Interviewer: The target is small ribosomal subunit protein uS8c.

Target sequence: MGKDTIADLLTSIRNADMNKKGTVRVVSTNITENIVKILLREGFIESVRKHQESNRYFLVLTLRHQRRKTRKGIYRTRTFLKRISRPGLRIYANYQGIPKVLGGMGIAILSTSRGIMTDREARLNRIGGEVLCYIW

Starting minibinder: NDYKKEIDEAKKLLEEYKEFAKTANPAQARVGHFITSNKIGRIGFRIANSIHENGNDEKLYEKVSNAIEEIWDELVDALREGVGEWLKRQ

Here is the predicted structure of the unmutated complex.
């Protein structure tokens, strides 16, 4: 609810992906906006639109249901999203302790002193942080 | 094929991690979790590719995906429990 907006975001996306829904609506916060920007850049969502209702902002995500090409054609695959660090038990890693998620096919999203970024960006900048979630 | 062998292999990786996490410090637990997650993920991708190449049975894909996700949920829980117990002892 209001205590873990990251978990709420991830659960909303997972549920919509499982049910093959096209859109997801979540509360806009600084953290959710930055995570969604990464999801858009990395290709997990198609688009995002921000809109205001009264004094609150919401993000409307258009999901890109993942697809894989095989020798027999192109098939829809499922997106997995897992909350790692949470309020009450935070999980940290240095940049050397962040291996590639699925050999680079997935990502980890970290909160660092230089902002919210992917595992790849954290390794390139040689900076550690709180491991927010995995996505693959 | 129902991919029971592959699911059992993923479950074995989970149980090995659970045992490892009982005595691991937080850094070891995190690194082990990443390594185990990747191994389980590779099993999941291999199953998905096989299903898609052999008739694309969507019901089977959903069943296998749910099984892999449950294993992953338990892996995250094992990480949290291991780190939490370590912090209590400090």
């Amino acid at each position: 609810m209001g205590k873990d907006t990251i978990a709420d975001l991830l659960t909303s996306i997972r549920n919509a992906d499982m049910n093959k829904k096209g859109t997801v609506r979540v509360v806009s916060t600084n953290i959710t906006e930055n995570i969604v920007k990464i999801l858009l850049r990395e290709g997990f969502i198609e688009s995002v639109r921000k809109h205001q209702e009264s004094n609150r902002y919401f993000l409307v995500l258009t999901l890109r249901h993942q697809r894989r090409k095989t020798r027999k054609g192109i098939y829809r695959t499922r997106t997995f999203l897992k909350r790692i660090s949470r309020p009450g038990l935070r999980i940290y890693a240095n940049y050397q302790g962040i291996p590639k998620v699925l050999g680079g096919m997935g990502i980890a999203i970290l909160s660092t002193s230089r902002g919210i970024m992917t595992d790849r960006e954290a390794r390139l900048n040689r900076i550690g942080g709180e491991v927010l979630c995995y996505i693959w | 094929n129902d991919y029971k062998k592959e699911i059992d292999e993923a479950k074995k990786l989970l149980e090995e991690y659970k045992e490892f996490a009982k005595t691991a410090n937080p850094a070891q637990a995190r690194v082990g979790h990443f390594i185990t997650s990747n191994k389980i993920g590779r099993i999941g991708f291999r199953i998905a590719n096989s299903i898609h190449e052999n008739g694309n049975d969507e019901k089977l894909y959903e069943k296998v995906s749910n099984a892999i996700e449950e294993i992953w949920d338990e892996l995250v829980d094992a990480l949290r429990e291991g780190v939490g117990e370590w912090l209590k002892r400090q």

None of these binders has been made or tested, so all structures and outcomes are computed predictions.

Would N56D make the binder better?

Designer: Probably not; it looks worse. N56, in a binder loop, rests against the target's Y75. Aspartate has a similar shape but adds a charge that may sit poorly beside that ring. The variant cannot be placed reliably on the target, and the start remains the parent sequence.

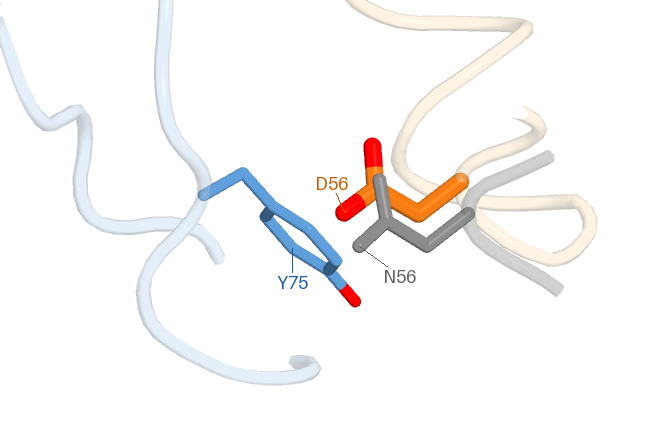
N56D near target Y75, with the old side chain gray, the new one orange and the target blue. Only one of the repeated predictions is pictured each time, with dashes for its possible hydrogen bonds; some don't hold up in repeat predictions, and the text doesn't count them.

Interviewer: How does the variant with F45M and R80A bind compared with the parent sequence?

Designer: It is predicted to bind far more weakly, with no dependable placement. In binder helix 2, F45 lies against target R68, L102 and M105. In helix 3, R80 hydrogen-bonds to the backbone of target R83 and touches R86 and L89. Losing either the ring or the long polar side chain could be responsible.

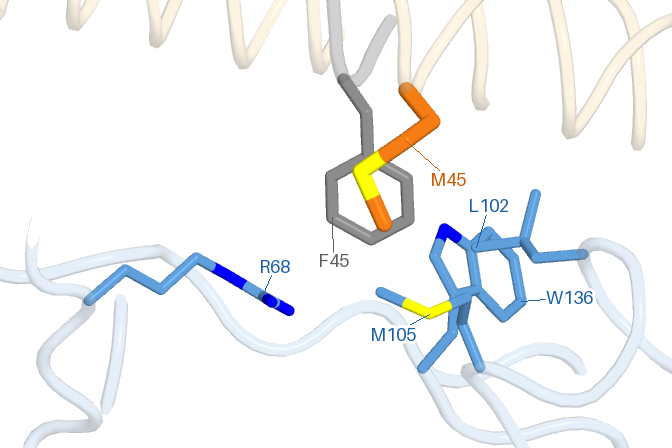
F45M with target R68, L102, M105 and W136.

Interviewer: Would E53H be considered an affinity-maturing swap?

Designer: No, it sharply erodes predicted affinity. E53, in helix 2, touches target T70 and K72, and its backbone hydrogen-bonds to K72. Histidine removes a negative charge that probably suits this basic stretch, though the variant's own contacts are uncertain.

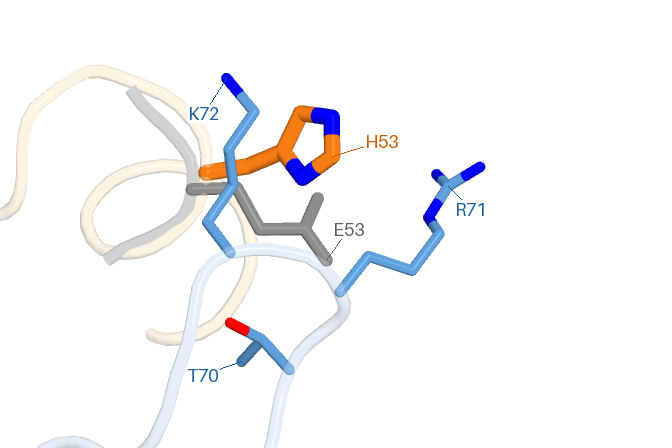
E53H laid onto the parent's pose, with target T70, R71 and K72.

Interviewer: Would E69M improve the binder?

Designer: Probably not; it looks far worse. E69, in helix 3, forms salt bridges with target R14, R78 and K82 and leans on F80. Methionine cannot pair with those positive charges, which may be why no convincing complex emerges.

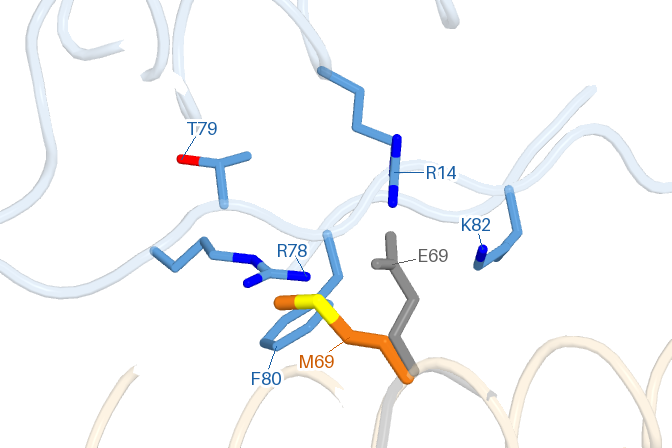
E69M laid onto the parent's pose, with target R14, R78, F80 and K82.

Interviewer: Describe how the H33Y variant binds.

Designer: Far more weakly than the parent sequence, by prediction. H33, in helix 2, sits against target Y134 and hydrogen-bonds to it. Tyrosine's longer reach and hydroxyl tip may not fit there, but the variant's position is too uncertain to tell.

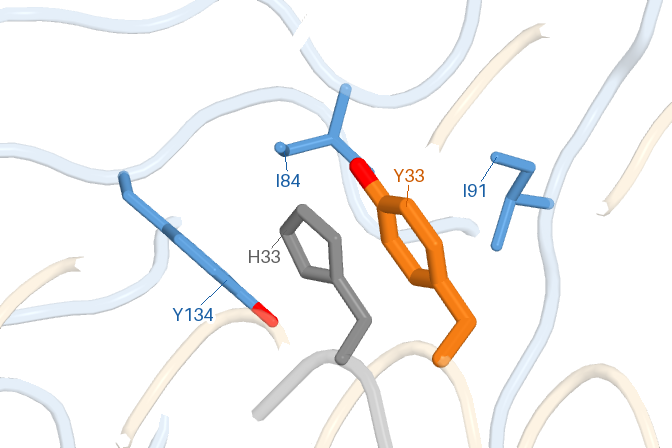
H33Y with target I84, I91 and Y134.

Interviewer: Would N38Y together with R80D mature affinity?

Designer: No, computed affinity falls steeply, and the binder has no clear placement. N38, in helix 2, hydrogen-bonds to the backbone of target K100 and L102, which a bulky tyrosine is unlikely to reproduce. Aspartate at binder position 80 probably loses the bond to target R83. Their effects cannot be separated.

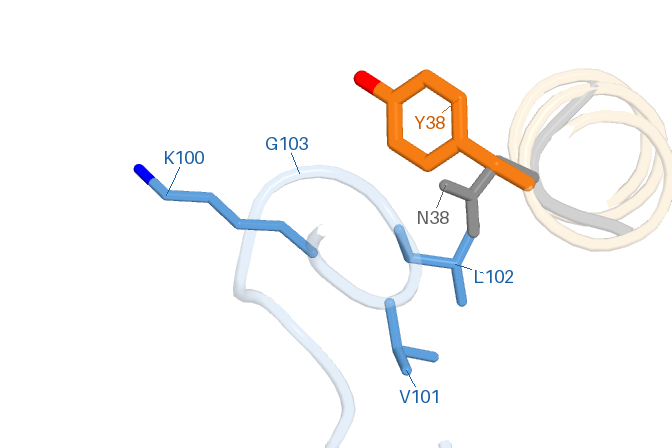
N38Y laid onto the parent's pose, with target K100, V101 and L102.

Interviewer: Would F45Y make the binder better?

Designer: Probably not; it looks far worse. The swap only adds a hydroxyl, but burying that polar group near the target's greasy L102 and M105 could be costly. There is no trustworthy structure to confirm this.

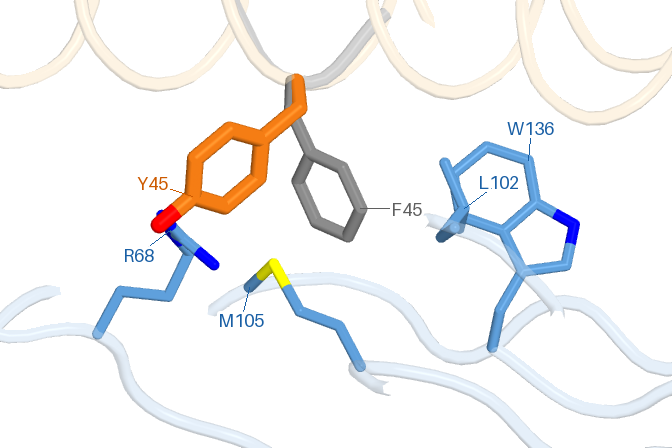
F45Y laid onto the parent's pose, with target R68, L102, M105 and W136.

Interviewer: How does the R42P variant compare?

Designer: It is expected to bind about as well as the parent sequence, which stays. R42 only grazes target L102, and proline makes no lasting contact. Elsewhere, binder R30 gains a hydrogen bond to target G97, while binder N49 loses one to target R68. Proline usually strains a helix, yet shows no clear net cost here in helix 2.

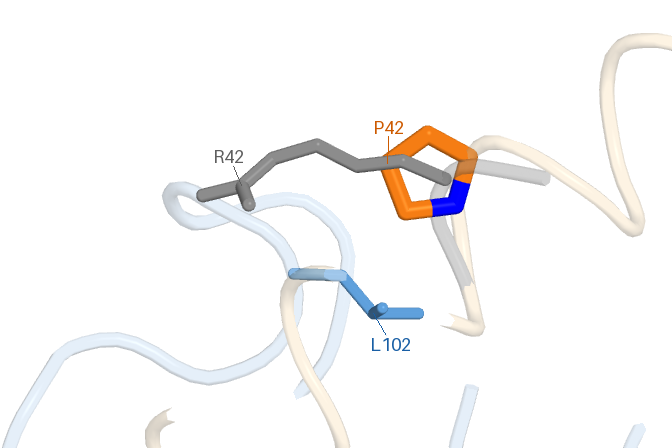
R42P with target L102.

Interviewer: Is W72I an affinity-maturing swap?

Designer: No, predicted affinity drops sharply. W72, in helix 3, nestles against the target's aromatic F80 and W136. Isoleucine is hydrophobic too, but it branches close to the backbone and may be the wrong shape. Where this variant sits is unresolved.

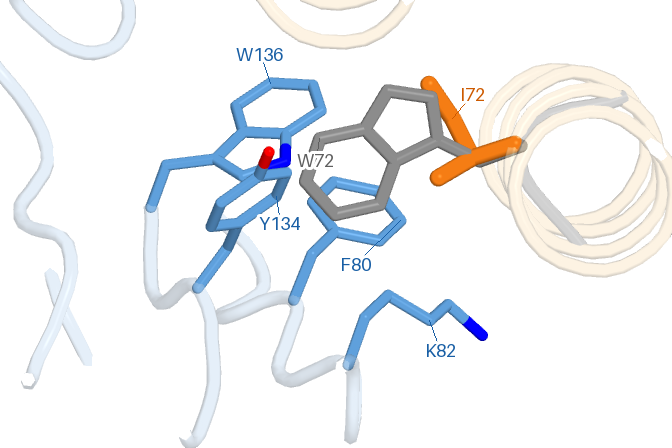
W72I laid onto the parent's pose, with target F80, K82, Y134 and W136.

Interviewer: Would G44Y improve the binder?

Designer: Probably, yes; it looks far better. G44, in helix 2, has no side chain and no persistent contact, whereas tyrosine reaches target F80 and W136. It likely fills a gap over those rings, and replacing glycine may also steady the helix. This variant becomes the parent sequence.

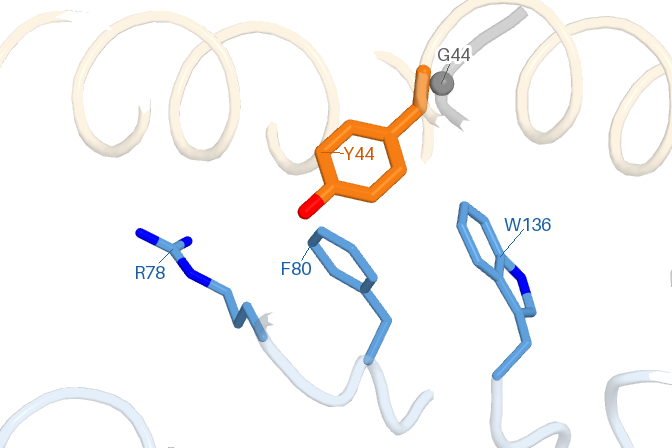
G44Y with target R78, F80 and W136.

Interviewer: How does S65Q bind compared with that parent?

Designer: Much more weakly, according to the prediction. S65, in helix 3, touches target R78. Glutamine adds a hydrogen bond to R78, but binder Y61 loses its bond to that residue's backbone. The longer side chain may disturb a close fit, though this trade hardly explains so large a drop.

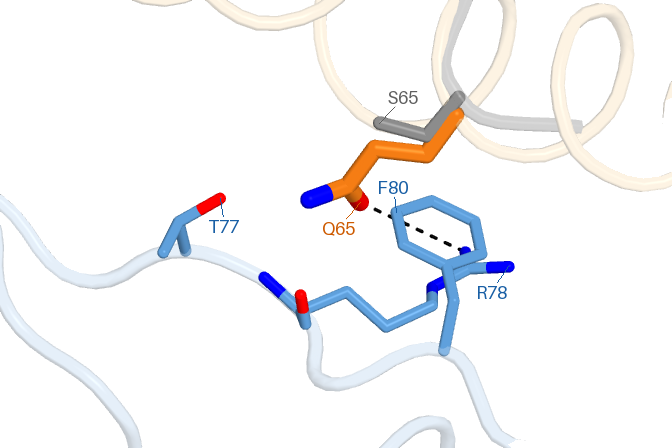
S65Q with target T77, R78 and F80.

Interviewer: Would V76Q with R80T mature affinity?

Designer: No, this helix 3 pair erodes predicted affinity. Q76 keeps valine's contact with target I84 and adds a hydrogen bond to its backbone. T80 still touches target L89, but gives up arginine's bonds to the R83 and I84 backbone and its contact with R86. That loss may outweigh the gain, although neither swap is seen alone.

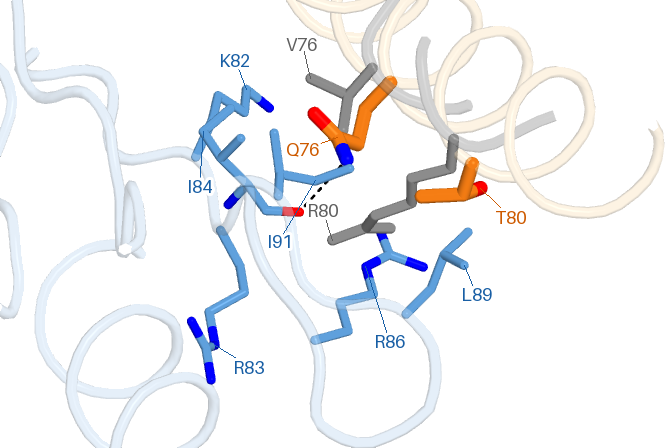
V76Q and R80T with target R83, I84, R86 and L89.

Interviewer: Would F45D make the binder better?

Designer: Probably not; it looks far worse. F45 now lies against target W136 as well as R68, L102 and M105. A short, charged aspartate presumably cannot cover that largely hydrophobic patch, and no reliable complex appears.

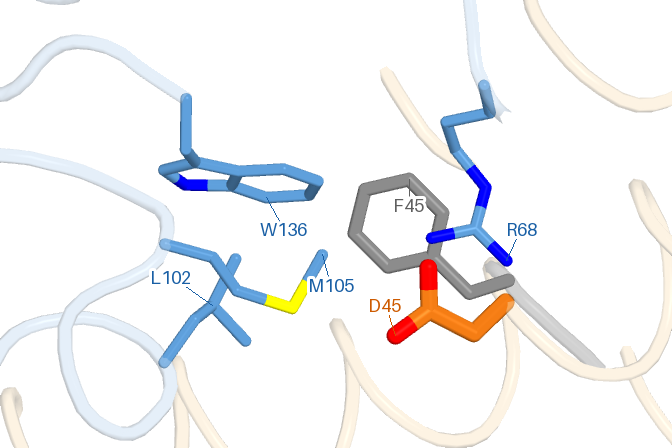
F45D laid onto the parent's pose, with target R68, L102, M105 and W136.

Interviewer: Describe how the variant with H33F and G84R binds.

Designer: It is predicted to bind more tightly, and both swaps enter the parent sequence. By now H33 only brushes target I84, while phenylalanine settles against it, a good nonpolar match. Binder position 84, in helix 3, just skims target L89 as either glycine or arginine. The contacts point toward F33, but arginine could also stabilize the helix, so the credit stays with the pair.

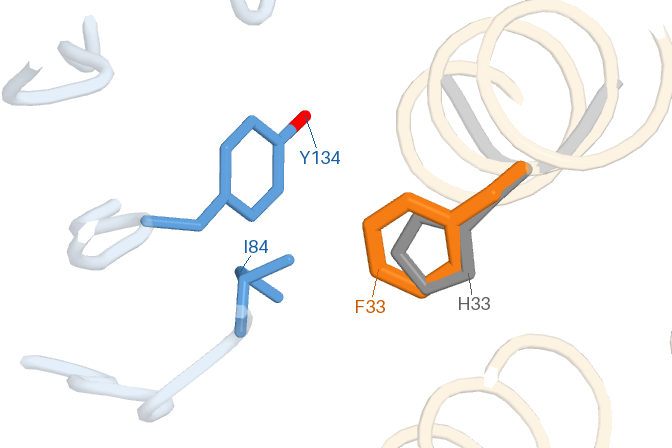
H33F with target I84 and Y134.

Interviewer: Would S65W count as affinity-maturing?

Designer: No, modelled affinity declines. Where serine touches only target R78, tryptophan also reaches R14, M18 and F80. However, binder A48 and N49 lose their backbone hydrogen bonds to target Y75, and binder H52 loses its bond to target T70. Bulk here may pry helix 2 away.

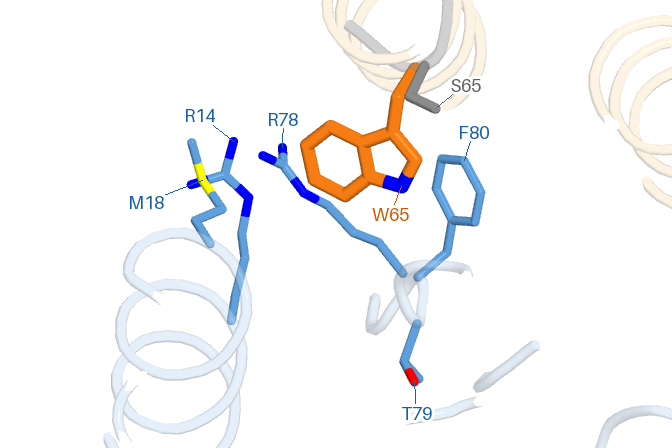
S65W with target R14, M18, R78 and F80.

Interviewer: Would E69F improve the binder?

Designer: Probably not; it looks far worse. Phenylalanine lies against target R78, T79 and F80, but the salt bridges to R14, R78 and K82 are gone. As with methionine, nonpolar contact seems a poor substitute for charge.

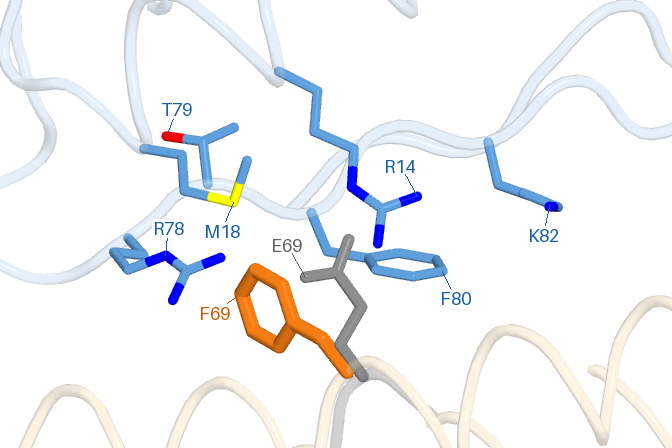
E69F with target R14, R78, T79, F80 and K82.

Interviewer: How does the W72N variant compare?

Designer: It is expected to bind far more weakly. W72 spans target F80, K82, Y134 and W136. Asparagine holds no regular contact, and the binder sits differently. It is probably too small and polar for this aromatic surface.

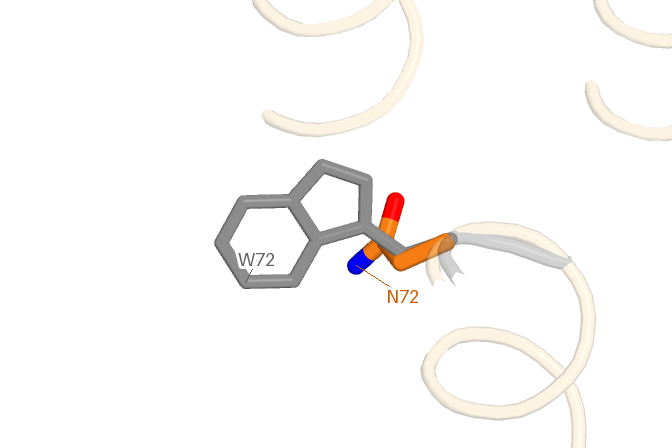
W72N with the old binder laid onto the new pose and no target residue close enough to draw.

Interviewer: Would W72L mature affinity?

Designer: Yes, predicted affinity rises, and the swap joins the parent sequence. Leucine keeps contact with target F80, K82 and W136 but leaves Y134, which binder F33 now meets. Binder Y44 also gains a hydrogen bond to the backbone of target R78. Leucine may cover the patch while letting its neighbors settle. The isoleucine variant lacks Y44 and F33, so either shape or context could explain that contrast.

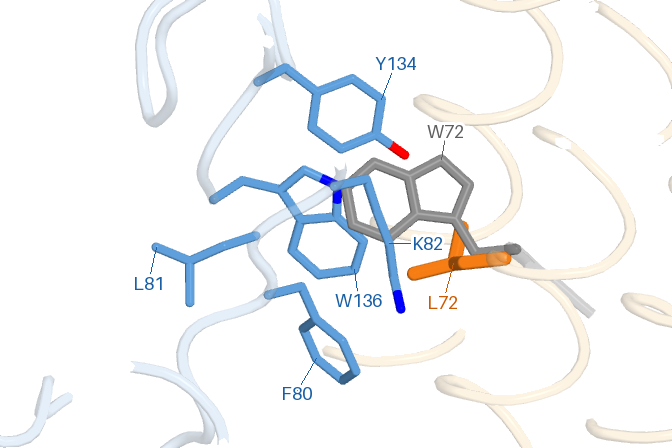
W72L with target F80, K82, Y134 and W136.

Interviewer: Would D73S with L79I make the binder better?

Designer: Probably not; it looks far worse. In helix 3, serine reduces the salt bridge with target K82 to a hydrogen bond, and isoleucine scarcely reaches target I91, where leucine rests. Binder R30 also loses its bond to target G97. Either swap, or both, could be responsible.

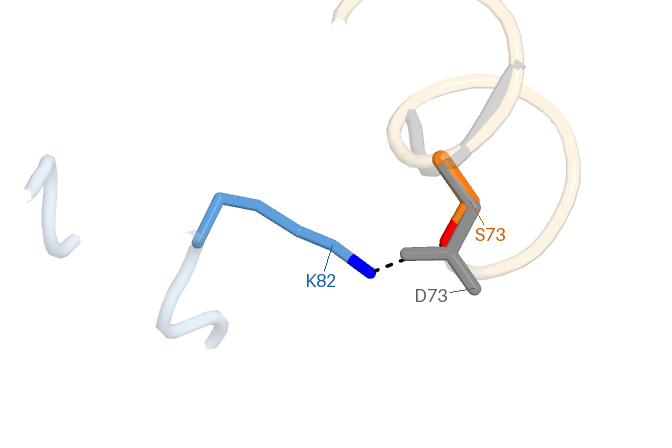
D73S with target K82.

Interviewer: Which variant ranks best overall?

Designer: The one carrying H33F, G44Y, W72L and G84R, which is predicted to bind far better than the start.

Its sequence: NDYKKEIDEAKKLLEEYKEFAKTANPAQARVGFFITSNKIGRIYFRIANSIHENGNDEKLYEKVSNAIEEILDELVDALREGVREWLKRQ

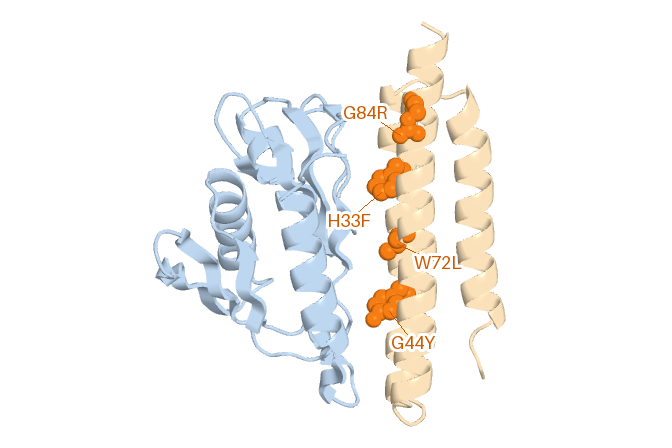
The final complex, with the target pale blue, the binder pale orange and side chains that differ from the start as orange spheres.

Interviewer: What does this target want from a binder?

Designer: The predictions favor hydrophobic cover over target F80 and W136, from tyrosine at binder position 44 and, alongside it, leucine at 72. They favor phenylalanine at 45, against target M105 and W136, and at 33, against target I84 and Y134, though binder F33 is only judged together with R84.

Around that core, they favor acidic side chains facing the target's basic residues, most clearly binder E69 and E53. Binder D73, L79 and the backbone-bonding N38 and R80 also look worth keeping, on the weaker evidence of paired swaps.

They disfavor enlarging binder S65, removing the charge at 69, tyrosine at 33 or 45, aspartate at 45 or 56, and asparagine or, in the starting context, isoleucine at 72. An added contact seems to help only when it costs little of the surrounding fit.